# Fitting a minibinder to the loops and strands of a DUF4232 protein

A protein surface made of loops and short stretches of strand poses a mixed chemical problem. Its greasy side chains lie among charges and backbone groups, and a partner that covers a polar group must make up for the water it displaces. The site here, on a DUF4232 domain-containing protein from Streptomyces, was such a surface.

Target sequence: TTEGRGRPPCRPANHLAKITEAPHSAGHHHYRVTLTAPRGYASCTLAGSPVDVRFSRDGKDSGLRAGRYGKQGHKVVLKYGHPVHFDIQVPTDARQVRADEVGFTLRAPGGEIPGTSFADGKLRVARGTLVGPVRAG

Starting minibinder: MRRHFRAVLRLARERGYSEISPERLWEAIKAYFRAEGVEPSDDLEVTEAVASNNLRNILRALQ

The predicted pose of the binder on its target:
Amino acid sequence: TTEGRGRPPCRPANHLAKITEAPHSAGHHHYRVTLTAPRGYASCTLAGSPVDVRFSRDGKDSGLRAGRYGKQGHKVVLKYGHPVHFDIQVPTDARQVRADEVGFTLRAPGGEIPGTSFADGKLRVARGTLVGPVRAG
Amino acid sequence: MRRHFRAVLRLARERGYSEISPERLWEAIKAYFRAEGVEPSDDLEVTEAVASNNLRNILRALQ
């Protein structure tokens, strides 16, 4: 069997990541972390919600950590022209802390992907913040 | 050193590496891509964007 035919997990250097605000709901602020594959990069795989999710501002960790929601087993493929994302849901009924960066460990079907990924963008976070599984789009 | 990496050099210096030479930063970037098993794009703007997004990891390797 030819070794080079499978898709590797998406390591931090396989992608760019940016945070954007999404329409809020009555009980949550919503943000999206979009991952993109640069032109010329090989495709790679992801599955489930990131873990070890941290929020910082001006390089200082807030101390807040996110939990996960949703189904954790669906595989997605990241490749040029086909971004993927995960969502961040922040309860509005808890003390808000402003952040400008999210650090996170991505997962693939085989488990946690080594290394920390980072996404830049402004957001407000609180205790009870949850992150969803990576999905196409 | 190279004009294509001015943005990532500026970010590195803002994050406390004020004396890092362009050559040392460039070597760290190359080493990071090698360790990640990722061939950097020959489009240097793309490579700089990825390096900037991964800068914390690149700089940690210099410690």

The 63-residue binder met the target through its second helix, its third helix and the loop between them. Each design added substitutions to the running best, initially the starting sequence. Every structure and effect described here came from computer prediction, with nothing measured.

## 1. Y32R and N57Q

With Y32R and N57Q, the binder was predicted to bind far less tightly. Its Tyr32, in helix 2, had grazed target Pro12 and Ala13, while Asn57, in helix 3, had hydrogen-bonded to the backbone of target Thr116. The variant could not be placed reliably, leaving it unclear whether the new charge or the longer amide was responsible.

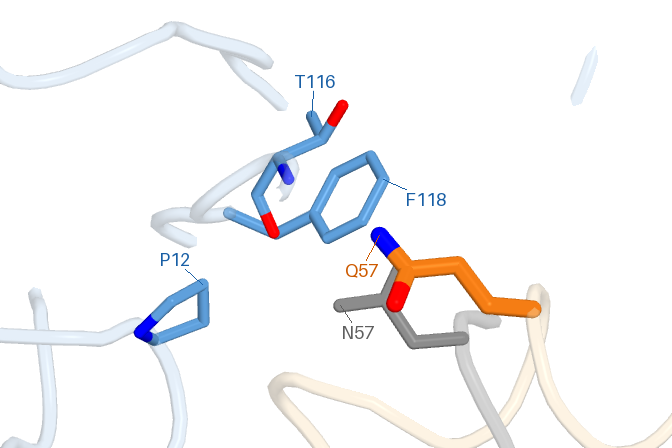
N57Q near target Pro12, Thr116 and Phe118, overlaid on the earlier pose, with the old side chain gray, the new one orange and target residues blue. Each close-up shows one of several predicted models, with close polar atoms joined by dashes; the text counts only contacts that most of the models share.

## 2. V38Y and N57M

The V38Y and N57M variant had much lower predicted affinity than the running best. In the binder's loop, Tyr38 kept valine's contacts with target Ala13 and Tyr41 and added a hydrogen bond to Asn14. Met57 leaned on target Phe118, but its side chain could not replace the bond to Thr116. Binder Phe33 also stopped packing against Ala13. The new contacts evidently did not offset the costs.

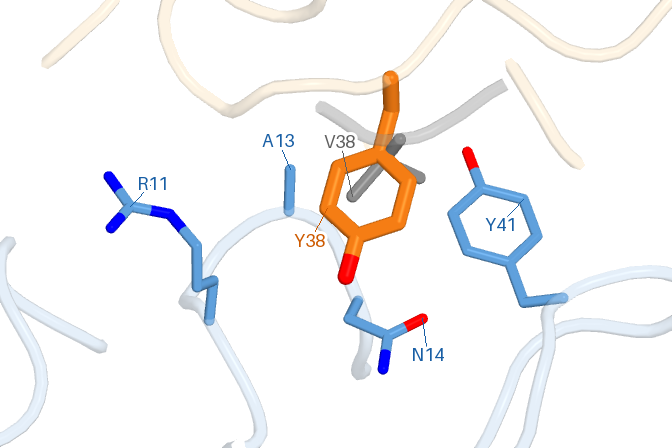
V38Y beside target Arg11, Ala13, Asn14 and Tyr41.

## 3. V50D and N53Q

For V50D and N53Q, the model indicated severely impaired binding and gave no dependable arrangement. In helix 3, Val50 had rested on target Ala13 and Leu16, while Asn53 had touched Leu16 and hydrogen-bonded to the backbone of Ala17 and Phe118. Burying aspartate against nonpolar side chains is usually costly, making V50D a plausible cause.

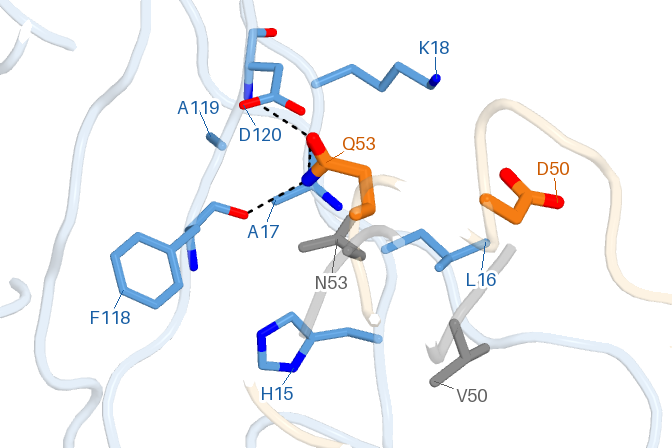
V50D and N53Q among target His15, Leu16, Ala17 and Phe118.

## 4. V38Q and D42P

Against the running best, the V38Q and D42P variant won on predicted affinity. Gln38 preserved the packing on target Ala13 and Tyr41, and its amide hydrogen-bonded to Asn14, although binder Phe33 lost its packing on Ala13. Position 42 made no lasting target contact before or after, but proline may have stiffened the loop. Either substitution could have helped, and both were carried forward.

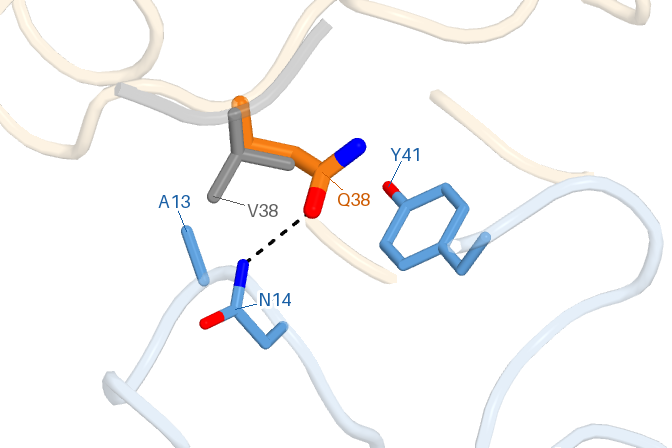
V38Q beside target Ala13, Asn14 and Tyr41.

## 5. E39A and N57T

With E39A and N57T, predicted affinity stayed about where it was. Loop position 39 only brushed target Tyr41 in either form. Thr57 gave up the Thr116 hydrogen bond and skimmed Thr116 and Phe118. Elsewhere, binder Tyr32 gained packing and a backbone hydrogen bond at target Ala13, binder Asp43 paired with target Arg39, and binder Val46 left target Pro38. These shifts may have cancelled out. Design 4 remained the running best.

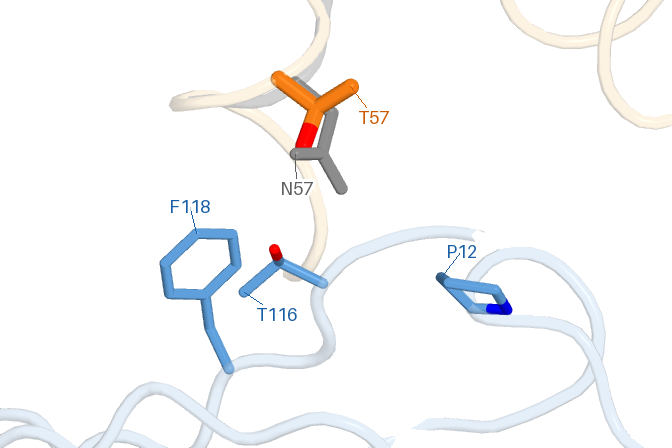
N57T near target Pro12, Thr116 and Phe118.

## 6. Y32T and S41Q

With Y32T and S41Q, the modelled binder appeared to hold the target far less tightly, and its placement was uncertain. Binder Tyr32 had only light contact with target Pro12 and Ala13, as did loop residue Ser41 with target Tyr41. Such faint contacts did not explain the drop, though both poor designs lacking Tyr32 raised the possibility that its ring mattered.

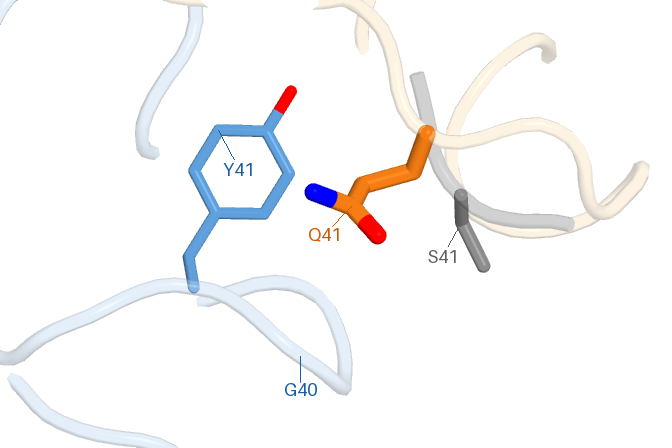
S41Q near target Gly40 and Tyr41.

## 7. E36D and Q38W

The E36D and Q38W variant came in far below the running best in computed affinity. Glu36, in helix 2, had formed a salt bridge with target Arg11, packed on Arg11 and Ala13, and hydrogen-bonded to the Ala13 backbone. Aspartate, one carbon shorter, kept only the Arg11 contacts. Trp38 lay against target Asn14 and Tyr41 without glutamine's hydrogen bond or Ala13 contact. Both positions thus let go of Ala13, a likely source of the loss.

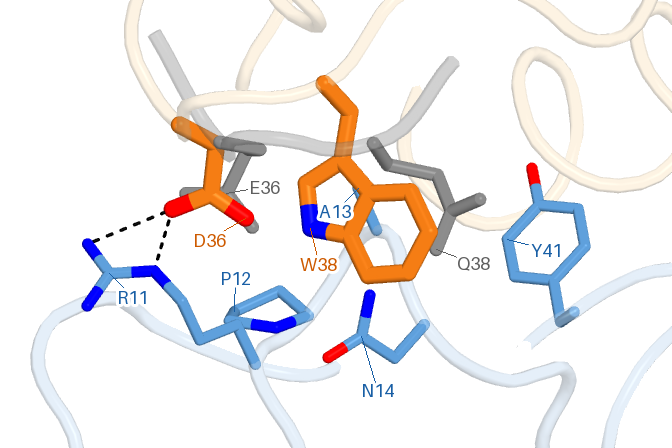
E36D and Q38W around target Arg11, Ala13, Asn14 and Tyr41.

## 8. S41F and R56E

The prediction for S41F and R56E was sharply impaired binding, with no trustworthy pose. Binder Arg56, in helix 3, had lain against target Phe118 and formed a salt bridge with Glu101. Glutamate there would face a like charge, so repulsion was a reasonable suspect. The effect of a bulky ring replacing Ser41, at the fringe near target Tyr41, could not be separated out.

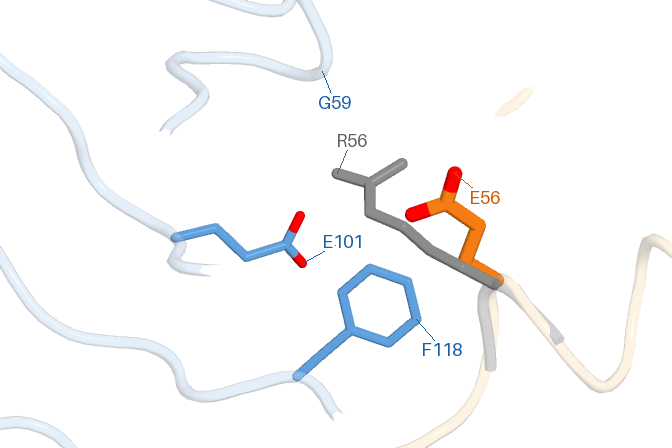
R56E near target Gly59, Glu101 and Phe118, overlaid on the earlier pose.

## 9. F33M and N53F

Against the running best, the F33M and N53F variant lost heavily on predicted affinity and could not be positioned with confidence. Binder Phe33, in helix 2, had by now only grazed target Tyr41. At position 53, a phenyl ring could not supply asparagine's hydrogen bonds to the target backbone at Ala17 and Phe118, and may have left those groups unpartnered.

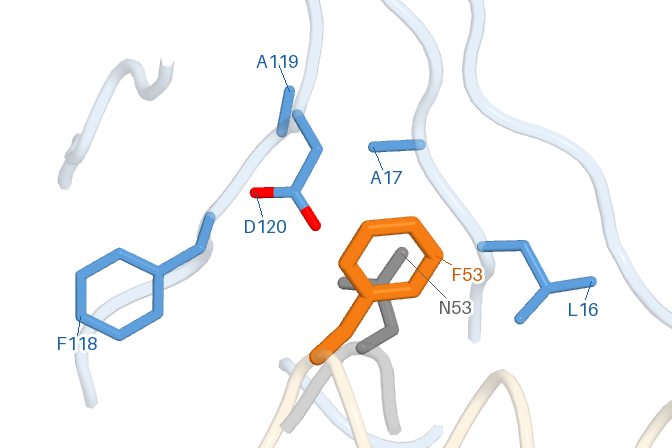
N53F beside target Leu16, Ala17 and Phe118.

## 10. E39L and N54Y

With E39L and N54Y, predicted affinity fell steeply, and no reliable complex emerged. Binder Glu39 had been marginal, and had already given way to alanine in design 5 without a net penalty. That cast more suspicion on position 54 in helix 3, where a large ring replaced a compact amide that had hydrogen-bonded to the backbone of target Pro12.

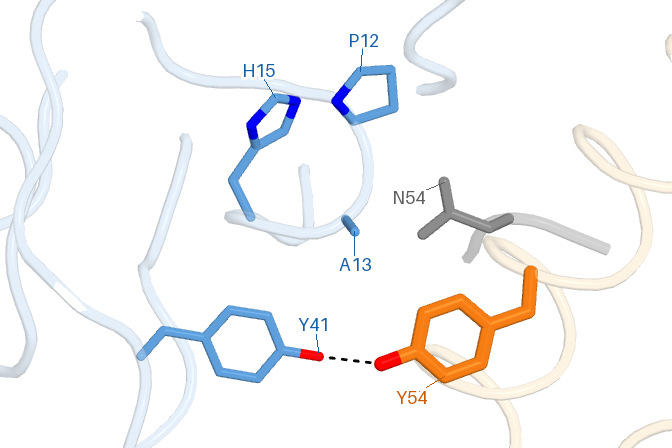
N54Y near target Pro12, Ala13, His15 and Tyr41.

## 11. N54I and R56V

With N54I and R56V, the binder was expected to bind much more weakly. The model settled on no convincing pose. These nonpolar side chains could make neither the hydrogen bond to target Pro12 nor the salt bridge to Glu101. Both also branch close to the backbone, which may have unsettled helix 3.

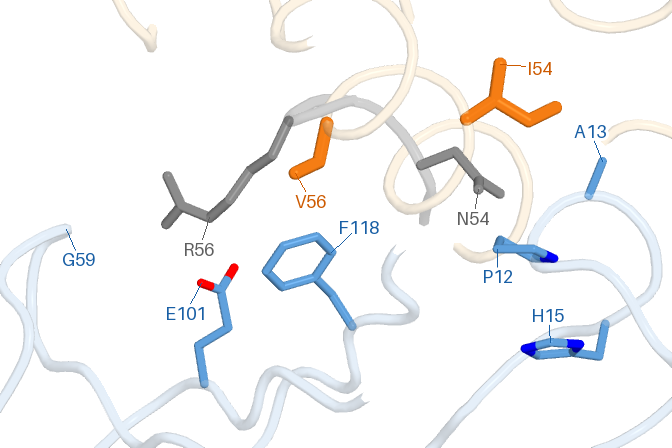
N54I and R56V with target Pro12, His15, Glu101 and Phe118.

## 12. Q38V and N53R

The Q38V and N53R variant had far lower predicted affinity than the running best. Returning to Val38 kept the packing on target Ala13 and Tyr41 but removed the Asn14 hydrogen bond. Arg53 touched target Phe118 and reached Asp120 for a salt bridge, abandoning Leu16 and both backbone hydrogen bonds. The new charge pair was apparently a poor trade for those contacts.

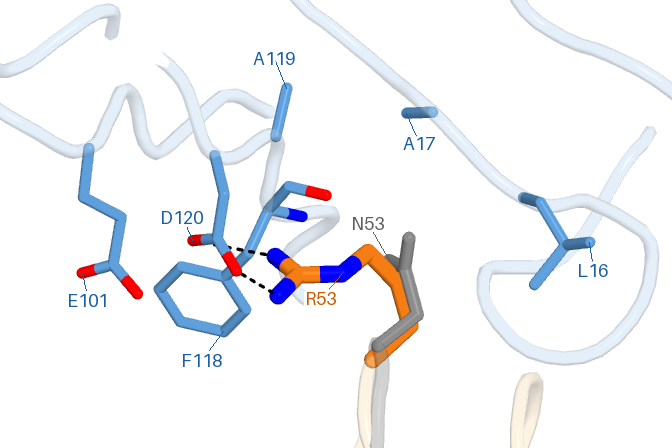
N53R among target Leu16, Ala17, Phe118 and Asp120.

## 13. F33L and N54I

For F33L and N54I, the model pointed to greatly weakened binding and left the pose unresolved. Isoleucine again removed the side-chain hydrogen bond to target Pro12. Binder Phe33 had little contact with target Tyr41, but it may have supported the binder's own core, so leucine could not be assumed harmless.

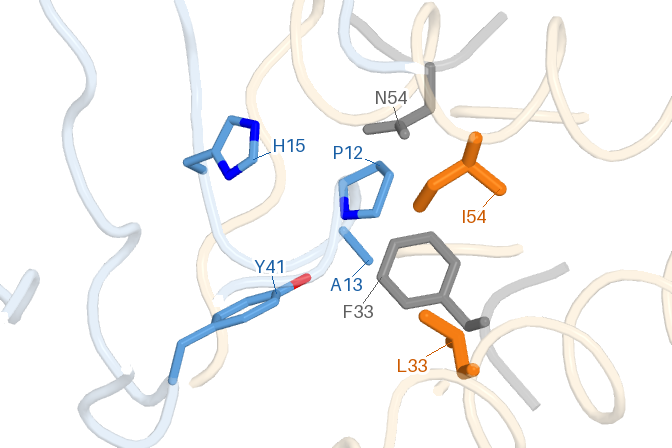
F33L and N54I near target Pro12, Ala13, His15 and Tyr41.

## 14. E36N and Q38N

Against the running best, the E36N and Q38N variant lost by a wide predicted margin, with no credible placement. Asn36 lacked the charge that had paired with target Arg11. Both side chains were also a carbon shorter, perhaps too short to reach the Ala13 backbone and Asn14.

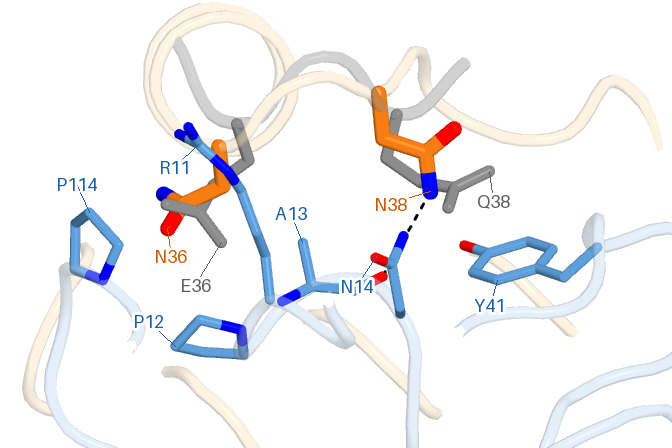
E36N and Q38N around target Arg11, Ala13, Asn14 and Tyr41.

## 15. E36D and N54I

With E36D and N54I, computed affinity dropped a long way, and the binder's position was again doubtful. Aspartate had missed target Ala13 in design 7, and isoleucine could not hydrogen-bond to Pro12. Together they probably loosened two neighboring holds on the same target loop.

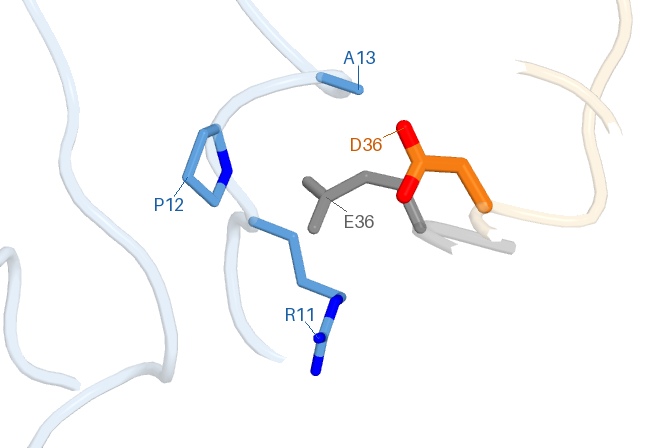
E36D near target Arg11, Pro12 and Ala13, overlaid on the earlier pose.

## 16. A35L and N53Q

With A35L and N53Q, the binder was predicted to bind more tightly. Leu35, in helix 2, merely brushed target Arg11, as alanine had. Gln53 kept the Leu16 contact and the Ala17 backbone hydrogen bond, bonded to the backbone of His15 instead of Phe118, and packed against Phe118. The longer amide may have fitted better, though leucine could have contributed. Both substitutions were kept. Since N53Q was also present in design 3, V50D looked the likelier cause of that loss.

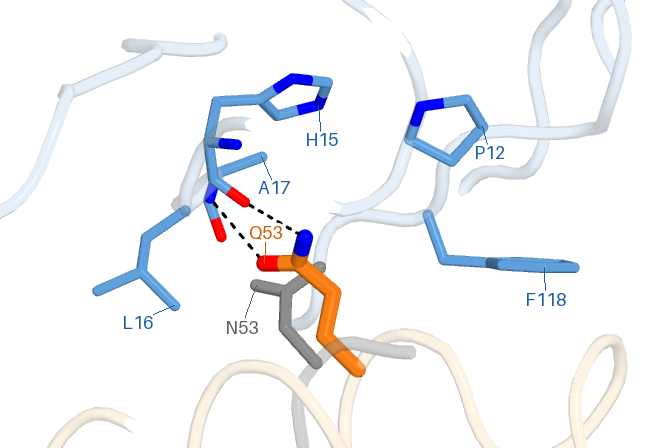
N53Q among target His15, Leu16, Ala17 and Phe118.

## What the target wants from a binder

Design 16 was the best overall, carrying A35L, V38Q, D42P and N53Q. Its modelled interface was confident, and its predicted binding was far better than at the start.

Final minibinder: MRRHFRAVLRLARERGYSEISPERLWEAIKAYFRLEGQEPSPDLEVTEAVASQNLRNILRALQ

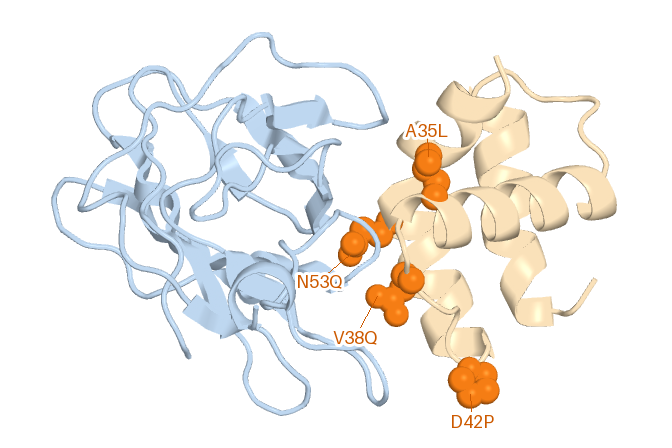
The final complex, with the target pale blue, the binder pale orange and side chains that differ from the start as orange spheres.

The predictions favored polar side chains with the reach to meet the target's backbone: binder Glu36 to Ala13, Gln53 to His15 and Ala17, and Asn54 to Pro12. They also favored Gln38 bonding to target Asn14, and complementary charges, with binder Glu36 facing Arg11 and Arg56 facing Glu101. Small nonpolar residues completed the fit, Val50 on target Ala13 and Leu16, and Val46 on Pro38. Asn57 bonded to the Thr116 backbone, although one design did about as well with threonine.

Because substitutions came in pairs, each warning is an inference. The predictions argued against shortening position 36, aromatic rings at 38, a charge at 50, phenylalanine or arginine at 53, and replacing Asn54 or Arg56. Designs that changed Tyr32, Phe33 or Ser41 also fared poorly, so light target contact was no assurance that a position was free to vary.